# Reading a nanobody interface, residue by residue

A tyrosine on a helix of the target offers both an aromatic ring and backbone hydrogen bonds to a neighbouring nanobody loop. The target is a polymerase beta nucleotidyltransferase domain-containing protein from unclassified Candidatus Margulisiibacteriota, and the binder is a 115-residue nanobody.

Target sequence: MTRQQYLEIIKNKIKKYNVLSVYIFGSYAKGTDQENSDIDLLMILDDDQQTEQVVNALSIELFPREYPIDILAYTRNQIKSKLKWNTFFQSIKKEGILIYGQDVIRVD

Starting binder: QVQLQESGGGLVQAGGSLRLSCAVSGIVSSIRAMYWYRQAPGKQRELVAIILRKFGPFYADSAKGRFTISRDNTKNTVYLQMDNLKPEDTAVYYCNARGRFESYWGQGTQVTVSS

Predicted starting complex, target first:
């Protein structure tokens, strides 16, 4: 199974949750990725979603993982709040590569 | 600095095909991702297809199985092959290039699919 096929599986599994967008961040977004680099994903959820429950459910569905992958999830309001002061999330706004949904992080 | 020029839009009957082109000039090596978006009148702009450096393409559900994004590195051109077109595919189609910190947009090309 390729990394591409694995990301398509993840895209299909997230459809049952109210996921607004998914971004690749980290070394790939920075252009510093190596062949064995982790896949770093940020999911932005609708504000009515319980982010921990979604991540936990998705982690169970992805077990055992085919590739090292890091999945972060925040609601739209949580991201809006974090973008004000948190340099990590500000870097994702600048460098993140949208692969699913609307570009909600850059439109506000 | 990157410049994008879309072409290939037009009027086509339902069931037909079009191939959109996005000619890319400037500092092409800085580009991390290339996108096709579309915007129908009165609707929000929506993602259609993505091509990345080290991953294969991604498609919106509405495009999957009918549209194919591809790249010709010798011509620095990204294509969107649209097959089995439907009236709901009528929109202005935009090419978008994203670097590490920069985003560049083309002017758009109109696609009109008649029933």
């Amino acid at each position: 199974m390729t990394r591409q096929q694995y990301l398509e599986i993840i895209k299909n599994k997230i459809k049952k949750y109210n996921v607004l967008s998914v971004y690749i961040f980290g070394s790939y977004a920075k252009g510093t990725d190596q062949e064995n680099s982790d896949i770093d994903l940020l999911m932005i959820l609708d504000d009515d979603q319980q982010t921990e429950q979604v991540v936990n459910a998705l982690s169970i569905e992805l077990f055992p993982r085919e590739y090292p992958i890091d999945i972060l999830a925040y609601t739209r309001n949580q991201i809006k709040s974090k973008l004000k002061w948190n340099t990590f999330f500000q870097s994702i706004k600048k460098e993140g590569i949208l692969i699913y949904g609307q570009d909600v992080i850059r439109v506000d | 600095q990157v410049q994008l020029q879309e072409s290939g839009g037009g009027l086509v009957q339902a069931g037909g095909s079009l191939r959109l082109s996005c000619a890319v000039s400037g500092i092409v090596s800085s580009i991390r991702a290339m996108y096709w978006y579309r915007q129908a009148p009165g609707k929000q702009r929506e993602l259609v297809a993505i091509i990345l450096r080290k991953f294969g393409p991604f498609y919106a559900d509405s495009a999957k199985g009918r549209f194919t994004i591809s790249r010709d590195n010798t011509k620095n051109t990204v294509y969107l092959q649209m097959d089995n077109l439907k009236p709901e595919d009528t929109a202005v189609y935009y090419c978008n290039a994203r670097g590490r910190f920069e985003s560049y947009w083309g002017q758009g090309t109109q696609v009109t699919v008649s029933s």

Every structure here, and every verdict on whether a mutation strengthens, weakens or preserves binding, is computed rather than measured. Numbering runs sequentially along each chain, with no antibody scheme. Each mutant is compared with the baseline, the best design so far.

## CDR1 and CDR2 along the target's helices

Q: How would you characterise the binding outcome of R32H in the binder's CDR1?

A: Greatly impaired binding is predicted. Binder R32 only grazes target Y28 through G31 and I97, yet with the shorter histidine the nanobody cannot be placed reliably. Such light contacts do not explain so large a loss.

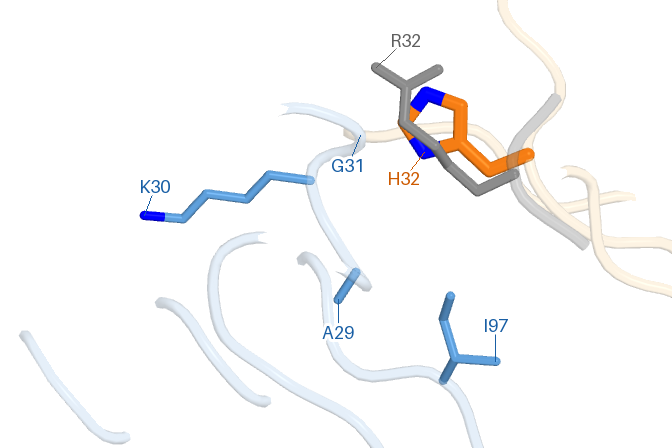
R32H beside target A29, K30, G31 and I97, with the old side chain gray, the new one orange and target residues blue. Here and below, any dashes link polar atoms that lie close in one sampled model; the text goes by what most predictions agree on, which may be fewer bonds.

Q: Could you tell me whether R53Y, in CDR2, loses or gains affinity?

A: It loses predicted affinity. The arginine forms a salt bridge with target D33, and its backbone hydrogen-bonds to target Y28. Tyrosine holds neither contact, and either loss could matter.

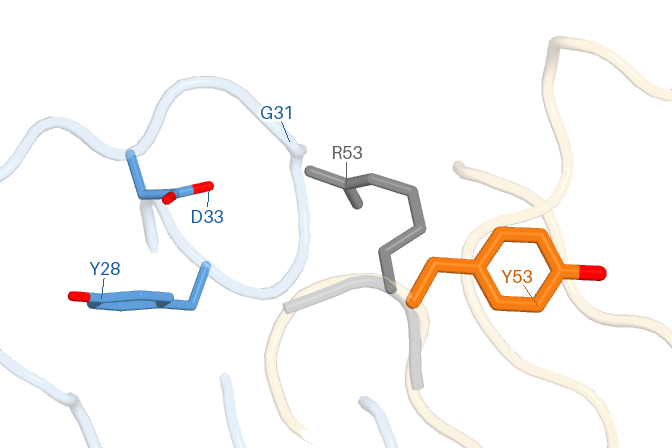
R53Y with target Y28, G31 and D33.

Q: Is Y59A an improvement over the baseline?

A: No, it is a predicted step backward. The backbone hydrogen bond from binder Y59 to target K11 disappears, as does that from binder G56 to target Q4. Alanine has the same backbone atoms, so a larger side chain may help position them.

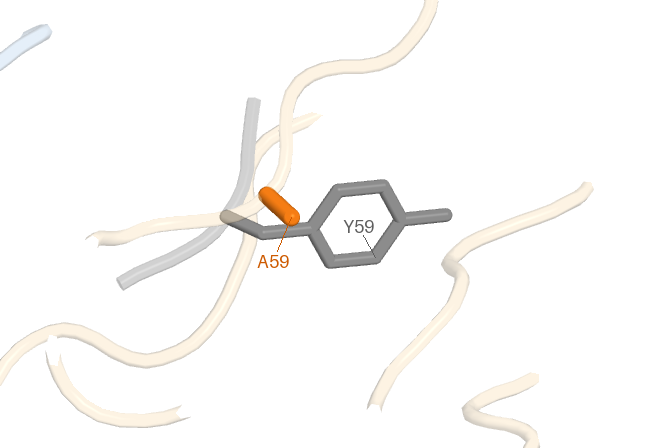
Y59A, with no target residue near enough to be drawn.

## CDR2, CDR3 and the target's hydrophobic strand

Q: How do K54R, F58Y and R98Q together affect the bound state?

A: The modelled bound state is strongly destabilised, with no dependable arrangement left. In the baseline, binder K54 pairs with target D33, binder F58 lies against a helix and target I99, and binder R98 bonds to the backbone of target K94. No single mutation can be blamed.

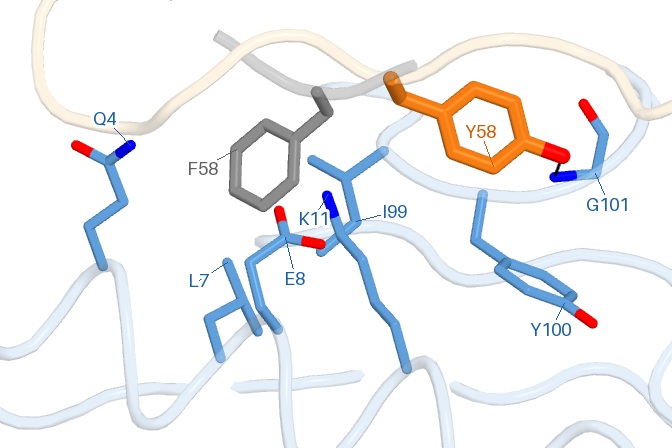
F58Y among target Q4, L7, E8, K11 and I99.

Q: What is the binding outcome of R98L in CDR3?

A: Improved binding is predicted, and this becomes the baseline. Arginine bonds to the backbone of target K94 but sits near the similarly charged target R106. Leucine gives up that bond and rests against target I97 and R106, while binder R32 gains bonds to the backbone of target K94 and E95. The benefit may come from this wider rearrangement.

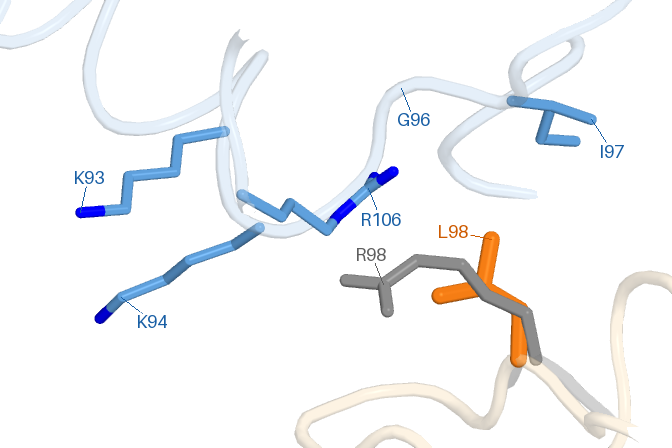
R98L with target K94, I97 and R106.

Q: Does the mutant carrying L52I, R53K and F55I lose or gain affinity?

A: It is expected to lose affinity. Binder residue 52 shifts from target Y28 to I97, residue 53 lets go of target Y28 and D33, and residue 55 loses target R3. A looser hold around target Y28 is a plausible cause, though the three effects cannot be separated.

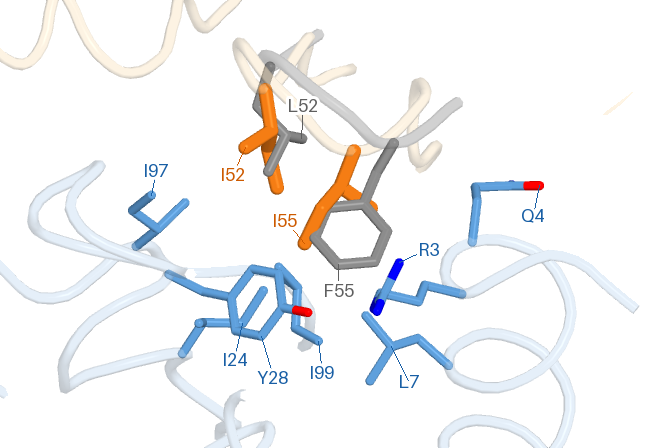
F55I and L52I with target R3, Q4, L7, Y28 and I97.

Q: Does F58L improve on the baseline?

A: Yes, it is a predicted improvement, carried forward with R98L. Phenylalanine touches target Q4, L7, E8, K11 and I99, whereas leucine here keeps only I99. The smaller hydrophobic side chain may fit more comfortably between helix and strand, so touching more residues need not be better.

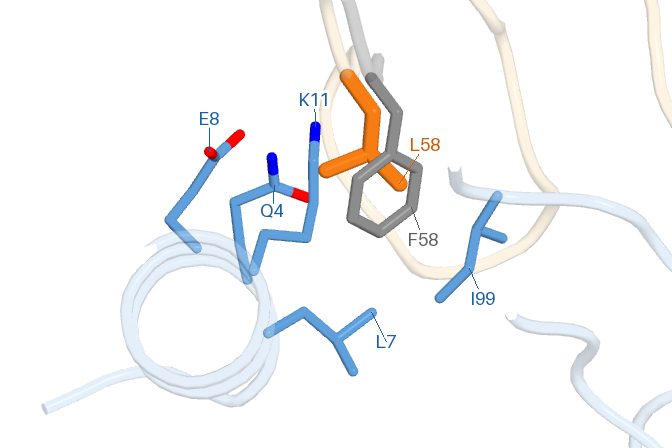
F58L with target Q4, L7, E8, K11 and I99.

Q: What impact does Y35T, in CDR1, have on the bound state?

A: The computed bound state is greatly destabilised. Binder Y35 lies against target L98 and hydrogen-bonds to its backbone. Threonine also has a hydroxyl but makes no lasting contact, probably because it is too short to reach the strand.

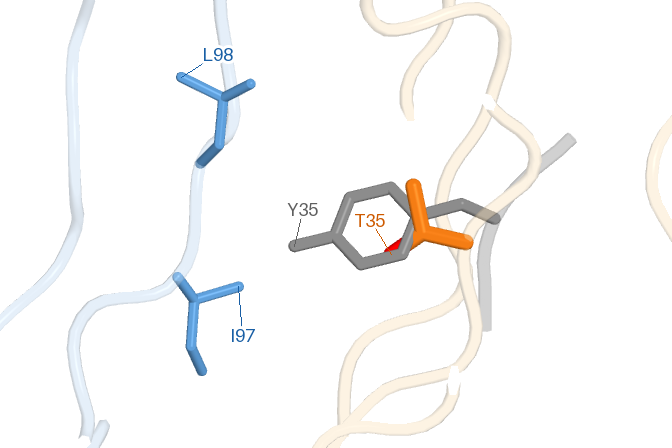
Y35T beside target I97 and L98.

## The CDR3 flank and the CDR2 turn

Q: How would you describe the binding outcome of S103E?

A: Severely impaired binding is predicted. Binder S103, in CDR3, has no consistent target contact, and the mutant has no trustworthy docked position. Glutamate might seem a good partner for nearby target R106, and the contacts leave the loss unexplained.

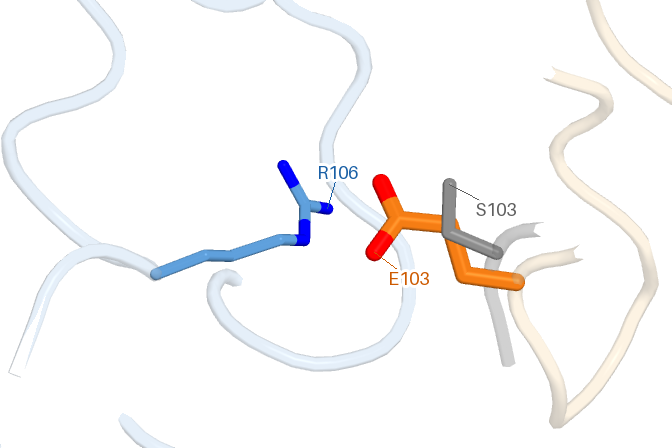
S103E near target R106.

Q: Would you say G56Q, in CDR2, loses or gains affinity?

A: Neither gain nor loss is predicted, so the baseline stays. Glutamine keeps glycine's backbone bond to target Q4 and adds packing there, but binder P57 loses its own bond to that residue. The changes may cancel.

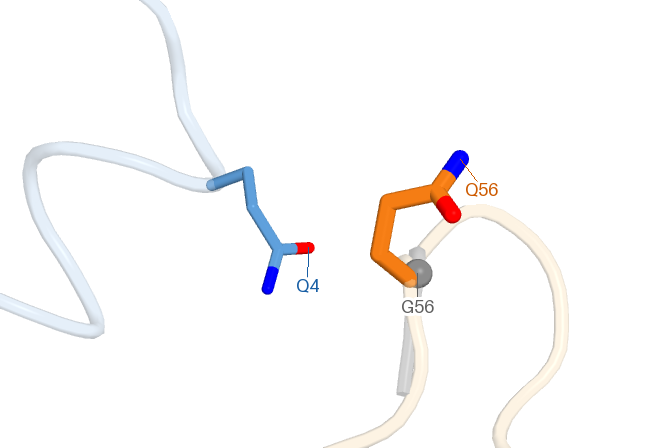
G56Q beside target Q4.

Q: Is the CDR3 mutant with L98K, F101Y and E102D an improvement?

A: Yes, a computed improvement, and all three enter the baseline. Binder K98 trades leucine's packing on target I97 for a bond to the backbone of target K94. Binder Y101 settles against target K94 and E95, where the baseline's phenylalanine has no stable contact, and residue 102 stays unengaged. Credit cannot be divided, but positive charge near target R106 is evidently tolerable.

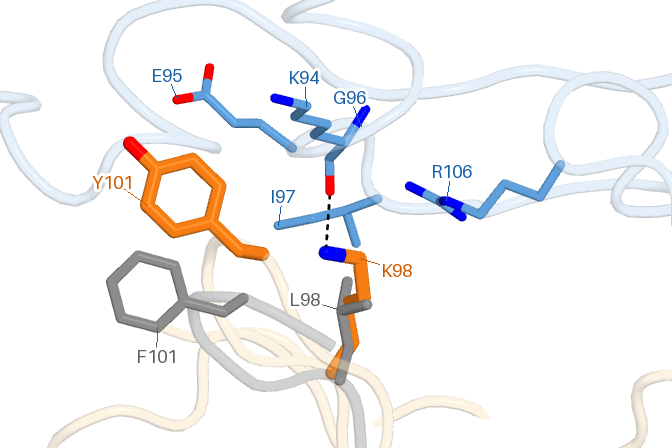
L98K and F101Y with target K94, E95, I97 and R106.

Q: How does F55I alone affect the bound state?

A: The modelled bound state is stabilised, and F55I is kept. Isoleucine retains the ring's contacts with target R3, Q4, L7 and Y28, losing I39. Elsewhere, binder R32 gains a backbone bond to target Y28 and binder L47 meets target L98, suggesting that a smaller side chain lets the nanobody settle differently. The same mutation appears in an earlier losing trio, so a group's result need not hold for each member.

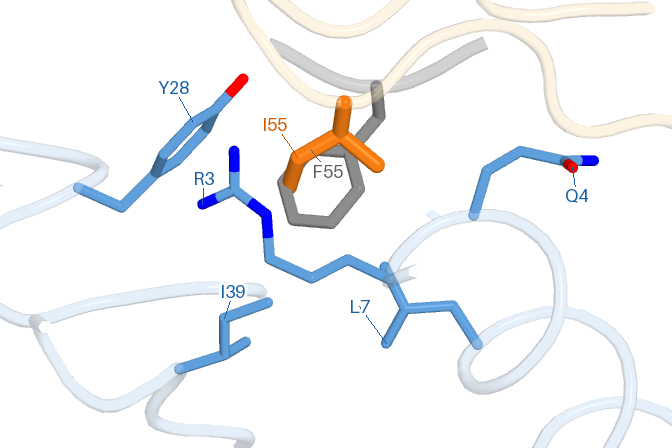
F55I with target R3, Q4, L7, Y28 and I39.

## Side chains and backbone around target Y28, K11 and L98

Q: What binding outcome follows from the charge reversal R53E?

A: Essentially unchanged binding is predicted, and the baseline stands. Glutamate loses the salt bridge to target D33 and the packing on target Y28, but keeps its backbone bond to Y28. Since R53Y loses that bond too, the backbone may matter more here than the charge.

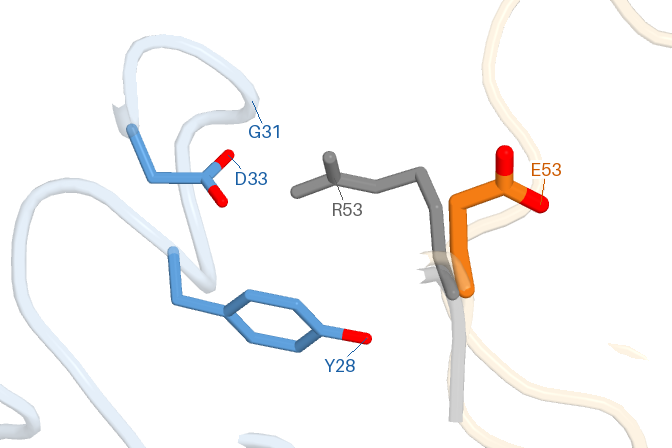
R53E with target Y28, G31 and D33.

Q: Can you tell me whether L52S, K54W and Y59Q together lose or gain affinity?

A: They lose a great deal of predicted affinity, and no credible complex emerges. In the baseline, binder L52 covers target I24 and I99, binder K54 pairs with target D33, and the backbone of binder Y59 bonds to target E8 and K11. Lost hydrophobic cover or a bulky ring replacing a charge could each contribute.

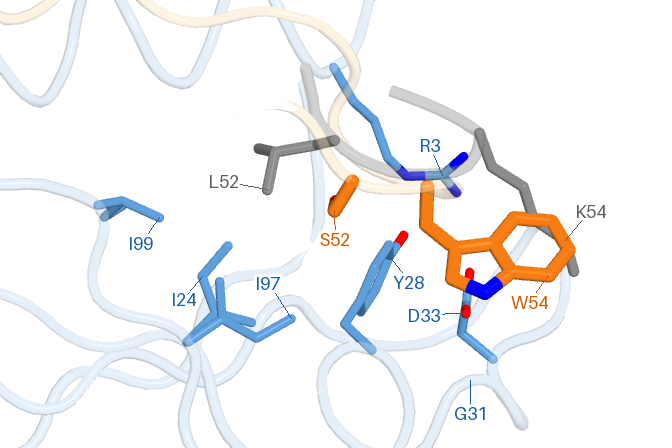
K54W and L52S with target R3, I24, Y28, D33 and I99.

Q: Is Y59H better than the baseline at binding the target?

A: No, it is predicted to be on par and is not adopted. Histidine loses the backbone bond to target E8 but, unlike alanine, preserves the one to target K11. That fits a supporting role for this side chain.

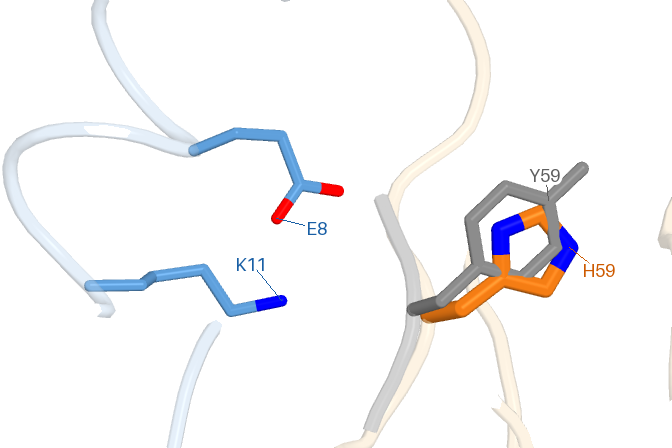
Y59H beside target E8 and K11.

Q: How would you characterise the impact of R32Q, P57F and Y59L on the bound state?

A: The computed bound state is about as stable as before, so the baseline remains. Binder Q32 merely brushes target Y28, A29 and K30, where arginine makes hydrogen bonds. Binder F57 and L59 keep backbone bonds to target Q4 and K11 respectively. Arginine at 32 thus seems dispensable in this combination, despite the result for histidine.

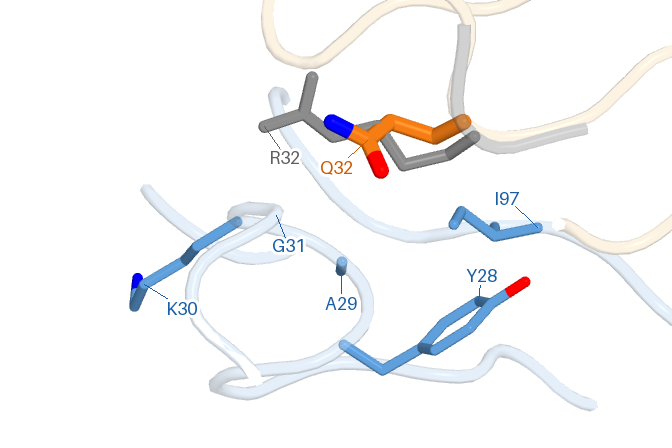
R32Q with target Y28, A29, K30, G31 and I97.

Q: What is the binding outcome of R53K by itself?

A: Binding is expected to be about unchanged, and arginine stays. Like glutamate, lysine keeps the backbone bond to target Y28 without bridging to target D33. Binder R32 picks up that salt bridge, which may compensate.

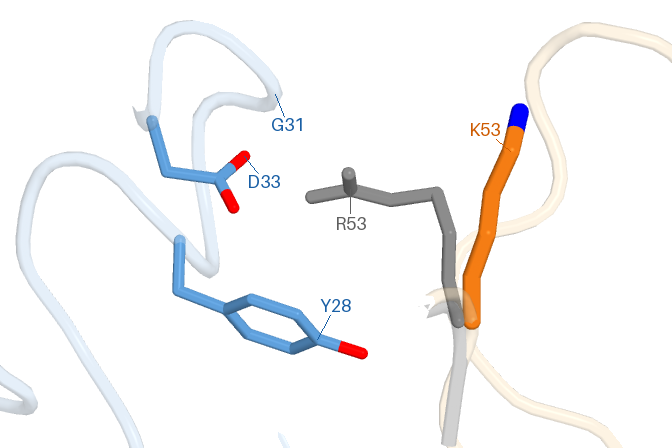
R53K with target Y28, G31 and D33.

Q: Does Y35W lose or gain affinity relative to the baseline?

A: It loses predicted affinity. Tryptophan still bonds to the backbone of target L98, but its packing moves from that residue to target I97. The loss is milder than with threonine, suggesting that reach helps and that tyrosine's shape fits best of the three.

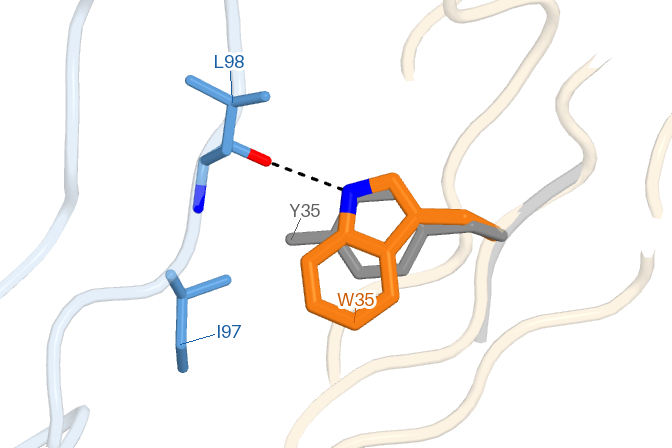
Y35W beside target I97 and L98.

## The whole interface

The best design is the baseline established by F55I. Relative to the start it carries F55I, F58L, R98K, F101Y and E102D, and it is predicted to bind far better, with a confidently modelled interface.

Final binder: QVQLQESGGGLVQAGGSLRLSCAVSGIVSSIRAMYWYRQAPGKQRELVAIILRKIGPLYADSAKGRFTISRDNTKNTVYLQMDNLKPEDTAVYYCNAKGRYDSYWGQGTQVTVSS

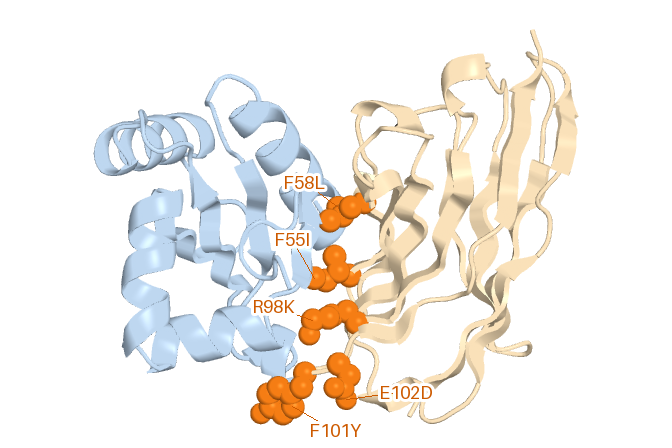
The final complex, with the target pale blue, the binder pale orange and side chains that differ from the start as orange spheres.

What does this target want from a binder? Along its strand, the predictions favor tyrosine at binder position 35, reaching target L98, with aliphatic residues at 50, 52 and 58 around target I99. Against the first helix, they prefer isoleucine at binder 55 and leucine at 58 to phenylalanine. In CDR3 they favor K98, Y101 and D102 as a set, with the first two meeting target K94.

They also favor keeping the backbone bonds from binder 53 to target Y28 and from binder 59 to target K11, which several side chains can support. Salt bridges from binder K54, D61, K64 and R100 to target D33, K15, E8 and E95 appear in both the starting and final designs, though none is tested alone.

On the binder, the predictions argue against threonine or tryptophan at 35, histidine at 32, tyrosine at 53, alanine at 59 and glutamate at 103.